# Minibinder mutations against an Arthrobacter STAS domain-containing protein

This site on the Arthrobacter STAS domain-containing protein poses a twofold chemical problem: a strand edge offers backbone groups that need hydrogen-bond partners, while the surface beside it mixes hydrophobic side chains with charged ones. All structures and binding outcomes here are computed, not measured.

Target sequence: MSSRLKALVQMDLECSHARIEIRGSVDARNVQALYVVAKRTNAIMPGLDIFLDLKRATVLPEVMEQLLHYAEARQLPTRIDPAQSECRLSVSASAVPAQSPSALALAA

Starting binder, 88 residues: MRRRRLRDLRRFARWYQIFRQLGDLTPSEARRLTRELVRRMARAKRGKRRRRIILRVDGRRFVIEFDGNTLSIRIEVDGDSIRIRRAA

The predicted pose of the binder on its target:
């Protein structure tokens, strides 16, 4: 029933860049955990550039659209970050968007 | 003040903030873990580029990995087992 989401936060020692690598499935139910990780990473120091790496994650299209929106706005959802601090988020996703996995699995 | 000491102080402050923010730890816990980490880093074998340190606080596990100037902190989130309970 639950979706498993693994987050790996990687930072340089000068804390100028952070990469949040996500593995597993990201859907509407568990995306809040991703935003919490992003908020906490952003709080480590101001002006941190955060790269959200989704290349190894399966992300629902609606959730991907949501993530791209917040990256463009440089903010996180208000329920996650009521202060609306700037969050410099960039999204890196797979170049080959997920096709219907059931159709592909049946063909293999 | 020497460059090495100033660099060490900056790294200590950054580790402290990482534990405070990503770990959601109290100031006392974050200081204790930062001191433990610094002590274990001082004992690390000379010449290793990649180091892995595992720290535990109240059942939570932090995996800290180094490769040059990069660090990694692994967080696992389970949707079924997410229970945010703070002591009153």
């Amino acid at each position: 029933m639950s979706s498993r989401l693994k987050a790996l936060v990687q930072m340089d020692l000068e804390c100028s860049h952070a990469r949040i690598e996500i593995r597993g499935s990201v859907d509407a139910r568990n995306v809040q955990a991703l935003y919490v990780v992003a908020k906490r990473t952003n709080a480590i120091m101001p002006g941190l550039d955060i790269f959200l790496d989704l290349k190894r994650a399966t992300v629902l299209p609606e959730v991907m659209e949501q993530l791209l929106h917040y990256a463009e706005a440089r903010q996180l959802p208000t329920r996650i970050d009521p202060a609306q601090s700037e969050c410099r988020l960039s999204v890196s996703a797979s170049a080959v968007p997920a096709q219907s996995p059931s159709a592909l699995a049946l063909a293999a | 003040m020497r460059r090495r000491r100033l660099r060490d102080l900056r790294r200590f402050a950054r580790w402290y903030q990482i534990f405070r923010q990503l770990g959601d730890l109290t100031p006392s816990e974050a200081r204790r873990l930062t001191r433990e980490l610094v002590r274990r880093m001082a004992r690390a074998k000379r010449g290793k580029r990649r180091r892995r340190i595992i720290l535990r606080v109240d059942g939570r596990r932090f995996v800290i990995e180094f490769d040059g100037n990069t660090l990694s902190i692994r967080i696992e989130v389970d949707g079924d087992s997410i229970r945010i309970r703070r002591a009153a």

The binder's third strand pairs with that edge, its L71, I73, I75 and V77 making backbone hydrogen bonds to target M11, V9, A7 and L5, respectively. Its first helix covers the surface around target L13 and I44. Each candidate mutates the best design so far, and its mutations carry forward only where stated.

1. Mutant E76D/V77I; predicted target binding is greatly enhanced. In the pairing strand, the shorter acid at 76 moves its salt bridge from target R4 to K6. Isoleucine at 77 keeps the backbone bond to target L5 and now also packs against that residue, while binder I82 gains contact with target V37. Fuller hydrophobic packing may help, but the two mutations cannot be credited separately. Both carry forward.

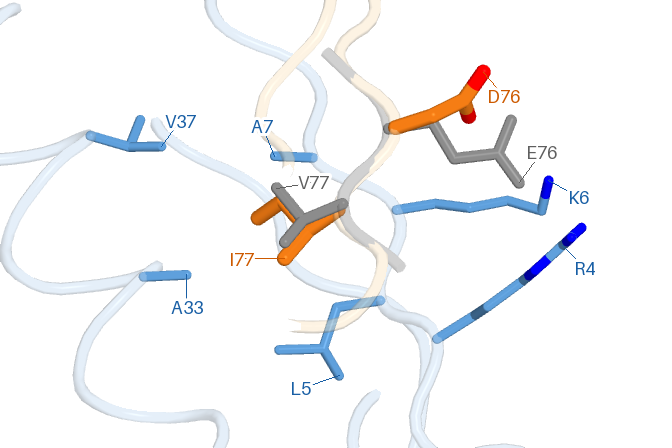
E76D/V77I near target R4, L5, K6 and A33, with old side chains gray, new ones orange and target residues blue. In every panel, a dashed line is a polar contact in that particular model; only those that persist from model to model count as bonds in the text.

2. For the G79D variant, we'd expect binding to be much weaker than that of the best design so far. This loop glycine only grazes target A33, and the aspartate only grazes target S3. Such slight contacts explain little; the loop may need glycine's backbone freedom.

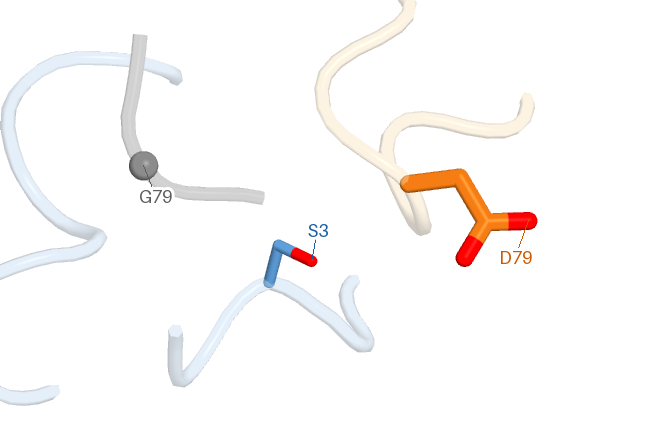
G79D near target S3, with the old binder laid onto the new pose.

3. L71V seems, in the prediction, to hurt binding. Valine retains the backbone bond to target M11 and adds packing against target M11 and L13, so the contacts do not account for the decline.

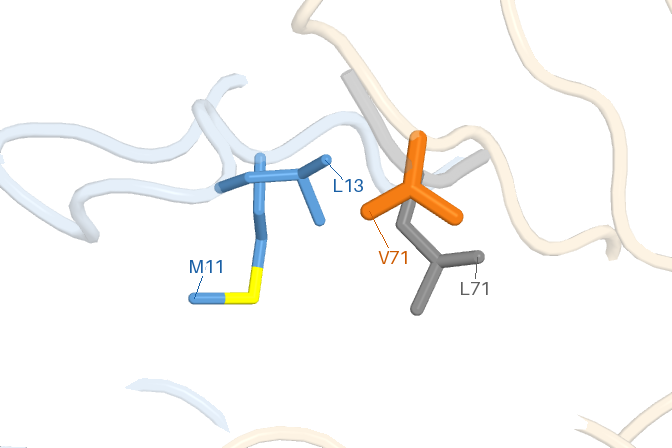
L71V beside target M11 and L13.

4. The binder with D78Y is predicted to underperform the best design so far. At the end of the pairing strand, D78 forms a salt bridge with target R4. Tyrosine still lies against that arginine and hydrogen-bonds to it, but a neutral partner probably makes a poor substitute for the carboxylate.

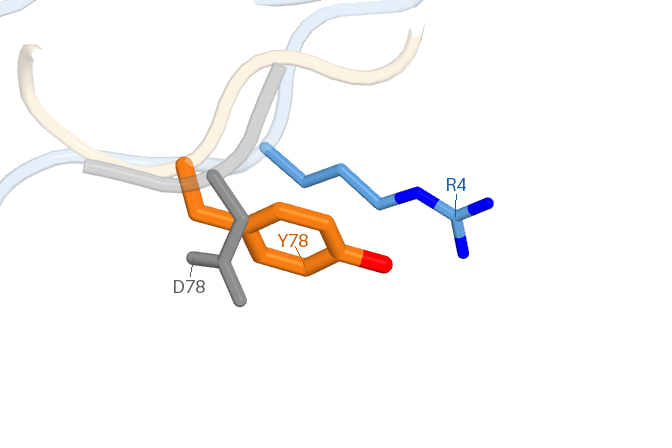
D78Y beside target R4.

5. Mutant R74Q; modelled target binding is sharply diminished. The arginine reaches from the pairing strand to rest on target L8, whereas glutamine only brushes target K6, A7 and L8. Arginine's long aliphatic stem may cover the leucine in a way the shorter amide cannot.

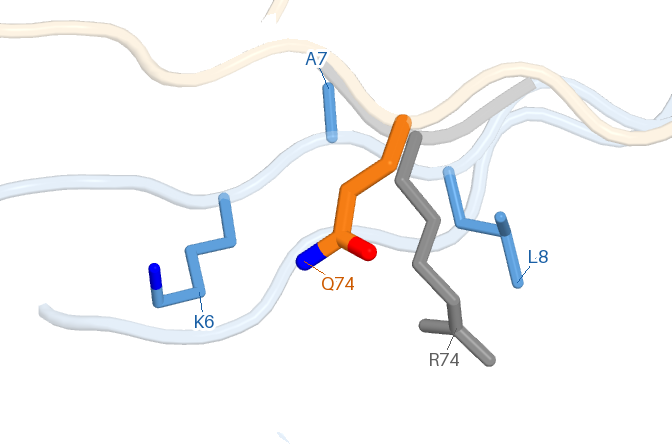
R74Q near target K6, A7 and L8.

6. For I82P, we'd expect weaker binding than the best design so far offers. Both residues, on the binder's fourth strand, contact target helix residues A33, V36 and V37. With the partners unchanged, the cost may lie in the backbone, since proline lacks an amide hydrogen and suits strands poorly.

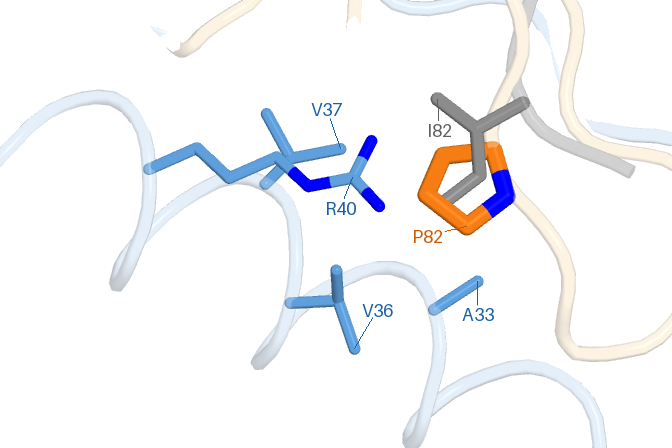
I82P with target A33, V36, V37 and R40.

7. W15F/I18S/N69A seems to help predicted binding. In the first helix, phenylalanine keeps tryptophan's contact with target L13, while serine largely gives up isoleucine's packing against target M11 and I44. Loop position 69 retains its backbone bond to target L13, and binder R14 regains packing on that leucine. The contacts single out no one mutation as the cause. All three carry forward.

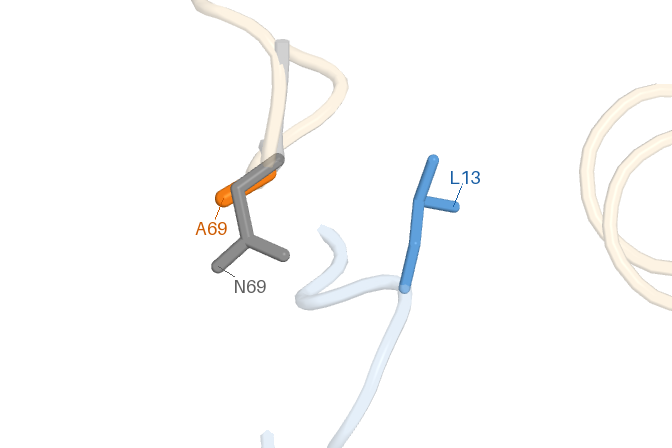
N69A beside target L13.

8. The binder with F15G is predicted to fall far short of the best design so far. Removing the ring ends its contact with target L13, leaving a glycine that scarcely reaches target I44. Binder R11 also comes off the leucine. Lost hydrophobic cover and glycine's tendency to loosen helices are both plausible causes.

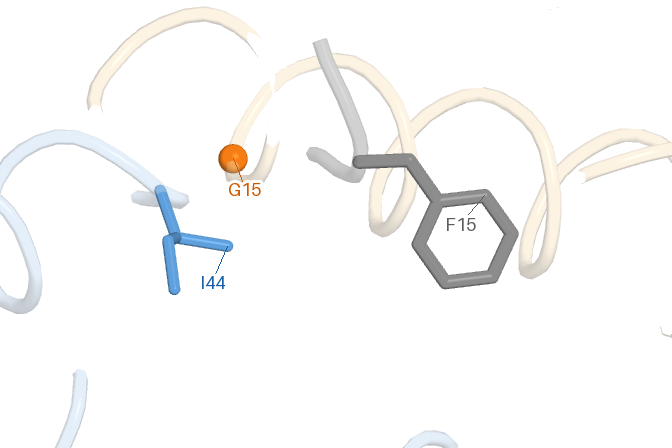
F15G near target I44, with the old binder laid onto the new pose.

9. Mutant L71N/I73F; computed target binding is diminished. The pose shifts as the strand slips by two residues: position 71 pairs with target L13 instead of M11, and 73 with target M11 instead of V9. Binder A69 loses its backbone bond, and binder R74 leaves target L8. New hydrogen bonds from binder R14 to the target backbone at E14 and C15 apparently do not compensate.

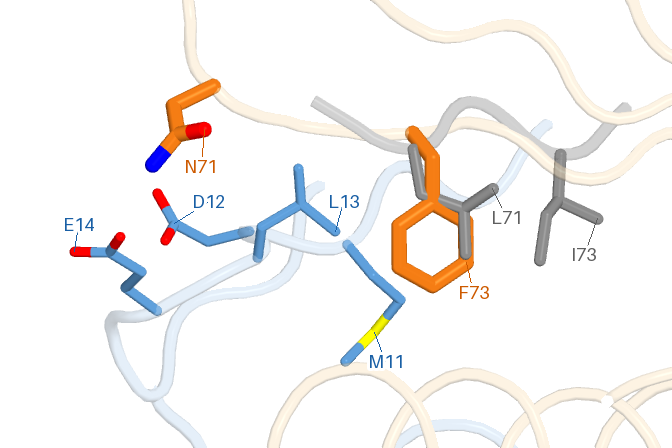
L71N/I73F with target M11, D12, L13 and E14, the old binder laid onto the new pose.

10. For the L71M/G79A variant, we'd expect binding to be far weaker than in the best design so far. Methionine touches target L13 but lacks leucine's backbone bond to target M11, and binder F15 loses its hold on L13. Alanine merely skims target S3, N30 and A33. Frayed strand pairing, a stiffer loop or both could be responsible.

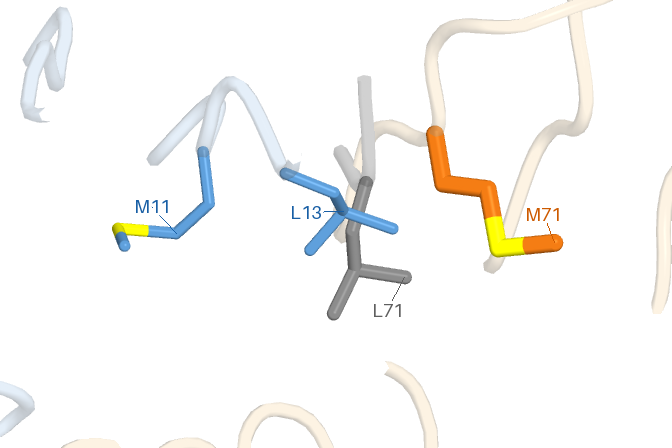
L71M beside target M11 and L13.

11. A69N/T70I/L71V seems to hurt modelled binding. Asparagine adds a hydrogen bond to target E14, position 70 moves from target Q10 to D12, and valine contacts target L13. The backbone bonds survive, but binder R11 and F66 leave that leucine and binder D76 loses its salt bridge. L71V was unfavorable alone, so it may contribute here.

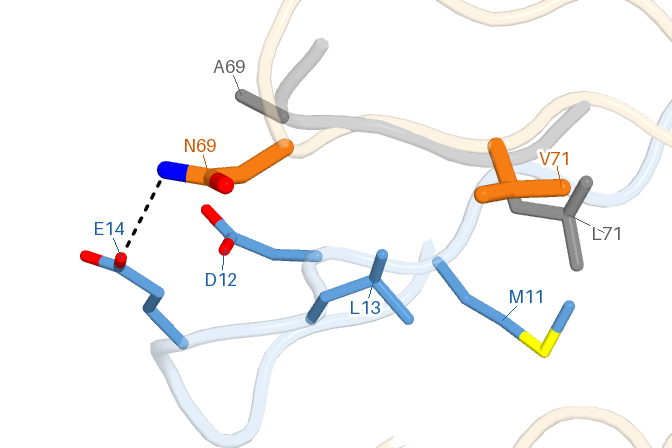
A69N and L71V with target M11, D12, L13 and E14.

12. The binder with I73M/I82S is expected to underperform the best design so far. Methionine preserves the backbone bond to target V9, but serine gives up isoleucine's contacts with target A33, V36 and V37. Although binder I77 and I84 take over some of that packing, a small polar residue probably suits this hydrophobic patch poorly. A cost from I73M cannot be excluded.

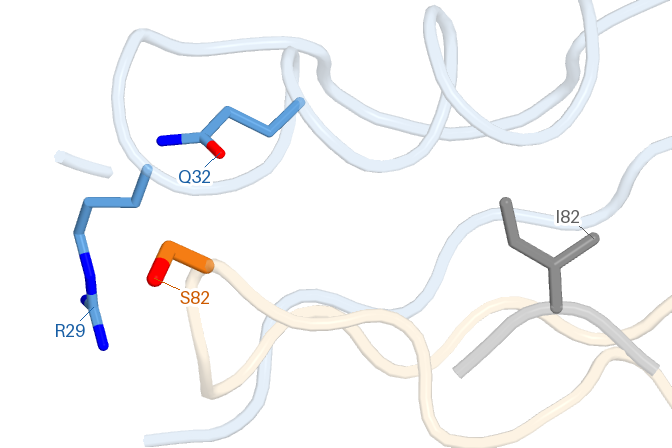
I82S with target R29 and Q32, the old binder laid onto the new pose.

13. Mutant R11Q/A69I/D76Y; predicted target binding is reduced. Glutamine still touches target L13 but loses arginine's salt bridge to target E14. Tyrosine lies against target K6 without aspartate's charge pairing, while position 69 keeps its backbone bond. The lost electrostatic attraction is a reasonable explanation, though no mutation is isolated.

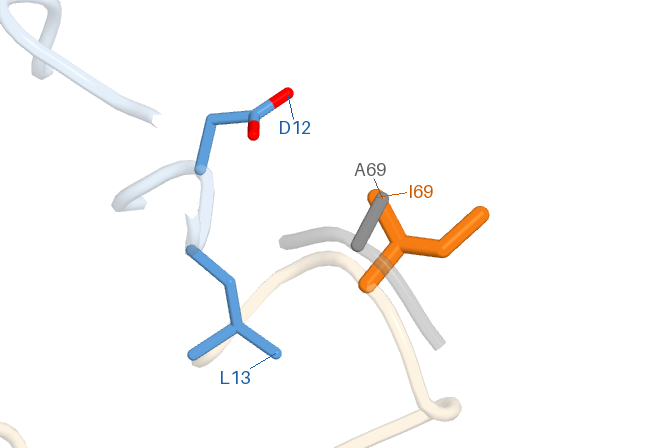
A69I beside target D12 and L13.

14. For I75W, we'd expect much weaker binding than from the best design so far. Tryptophan keeps the backbone bond to target A7 and adds packing on target A7 and V9, yet binder R11 and R14 stop packing against target L13. The bulky ring may disturb how the neighboring helix sits.

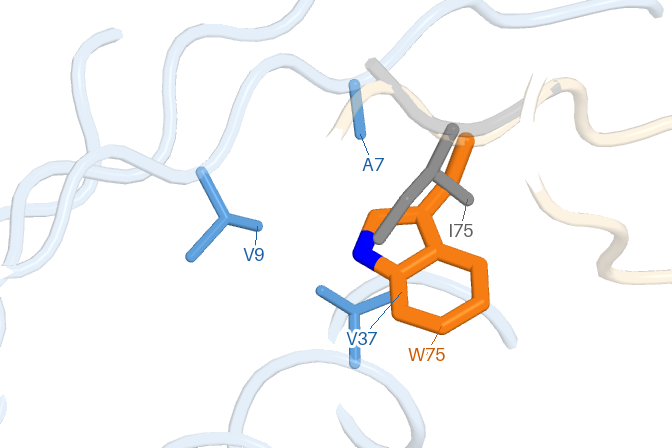
I75W with target A7, V9 and V37.

15. F15W seems to hurt predicted binding severely. The restored tryptophan leaves target L13 for V9, M11, T41 and I44, hydrogen-bonding to the threonine. The pose shifts, and binder R14 loses its contacts with target L13 and M45. Tryptophan rested on L13 in earlier designs, so its effect appears to depend on context, perhaps on the room opened by I18S.

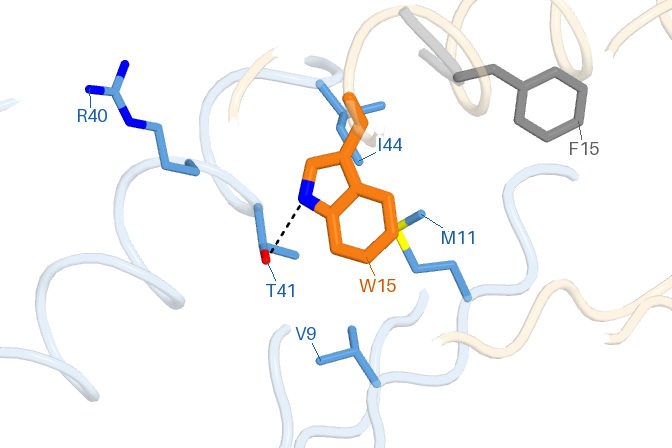
F15W with target V9, M11, T41 and I44, the old binder laid onto the new pose.

16. The binder with Q17R/L22T/I77G is predicted to trail the best design so far by a wide margin. Beforehand, Q17 contacts target I44, L22 contacts target V9, R40 and I44, and I77 contacts target L5 and A33. The variant cannot be placed reliably, so its contacts are unknown; losing two hydrophobic side chains is a plausible cause.

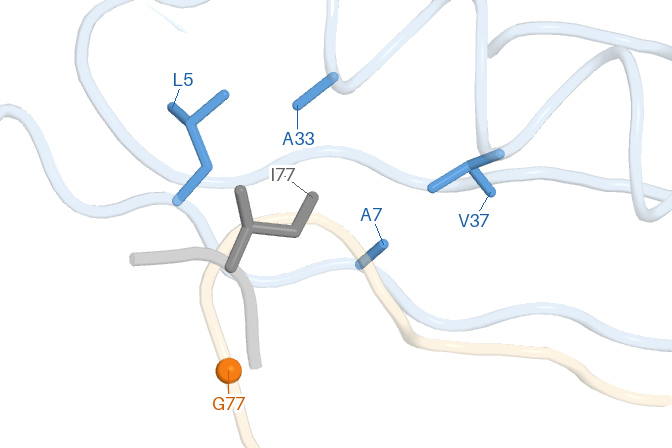
I77G near target L5, A7, A33 and V37, with the variant laid onto the earlier design's pose.

17. Mutant Q21M; computed target binding is essentially preserved. From the first helix, methionine meets target R40, A43 and I44 just as glutamine does, suggesting that reach matters more than polarity here. Q21 stays.

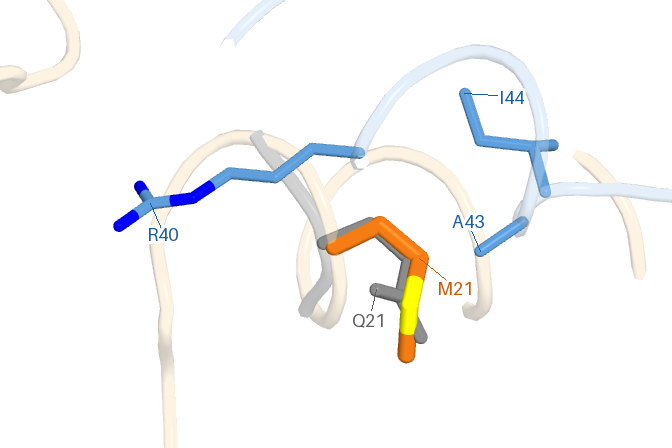
Q21M beside target R40, A43 and I44.

18. For the L22T/I73L variant, we'd expect binding far below that of the best design so far. Position 73 keeps its backbone bond to target V9, but threonine at 22 loses leucine's packing against target V9, R40 and I44. The pose shifts, taking binder R11 and R14 off target L13. L22 may anchor the helix, although L22T is never tested alone.

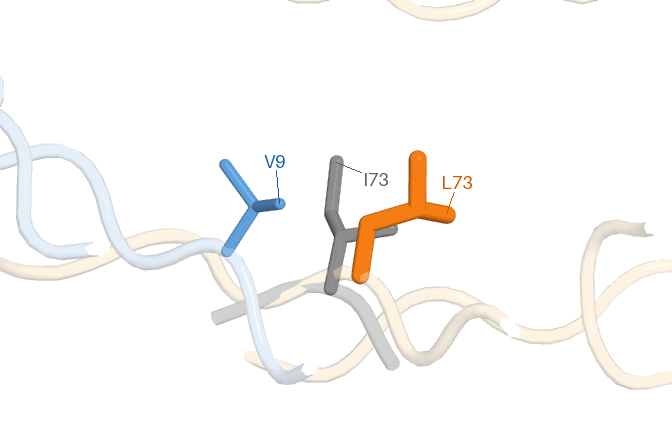
I73L beside target V9.

19. D8I seems to help modelled binding. Neither residue at this first-helix position makes lasting contact with the target. Elsewhere, binder L22 gains a backbone hydrogen bond to target R40 and packing on target T41, while binder D76 loses its salt bridge and binder I82 leaves target V37. The benefit is presumably indirect, and the contacts do not settle its cause. D8I is kept.

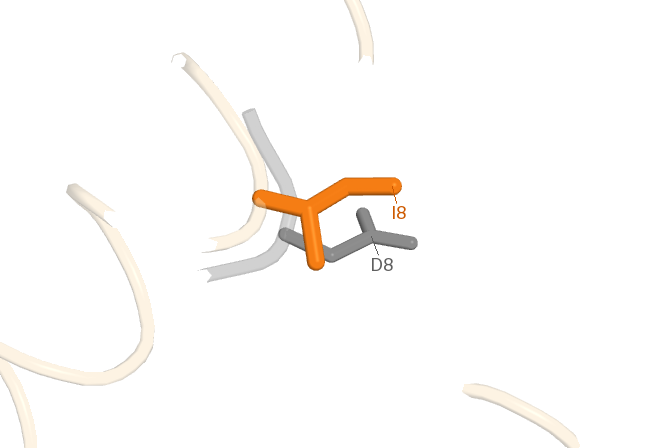
D8I, with no target residue close enough to be drawn.

The best design overall is candidate 19, which carries D8I/W15F/I18S/N69A/E76D/V77I. It is predicted to bind far better than the start, with a confidently modelled interface.

Final sequence: MRRRRLRILRRFARFYQSFRQLGDLTPSEARRLTRELVRRMARAKRGKRRRRIILRVDGRRFVIEFDGATLSIRIDIDGDSIRIRRAA

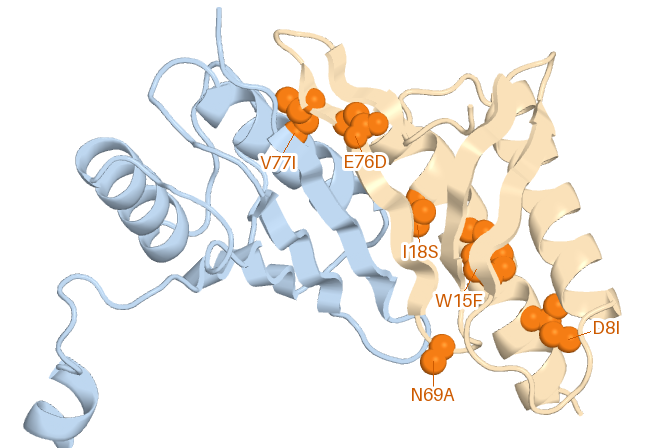
The whole final complex, with the target pale blue, the binder pale orange and side chains that differ from the start as orange spheres.

The predictions favor a binder whose positions 69, 71, 73, 75 and 77 pair in register with the backbone of target L13, M11, V9, A7 and L5. They favor leucine at 71 and isoleucine at 73, 75 and 77, a long R74 over target L8, and an acid at 78 facing target R4. Around that strand, they favor binder F15, R11 and R14 covering target L13, with R11 also pairing with target E14. Hydrophobic binder residues L22 and I82 sit against the target helix, and position 21 accepts glutamine or methionine.

The predictions disfavor tryptophan at 75, glycine at 15 (or tryptophan there alongside S18), proline at 82 and replacement of G79. Combined mutations also caution against small polar residues at 22 and 82. Added contacts are no assurance of better predicted binding, particularly when the strand slips or the binder's helix loses its hold on target L13.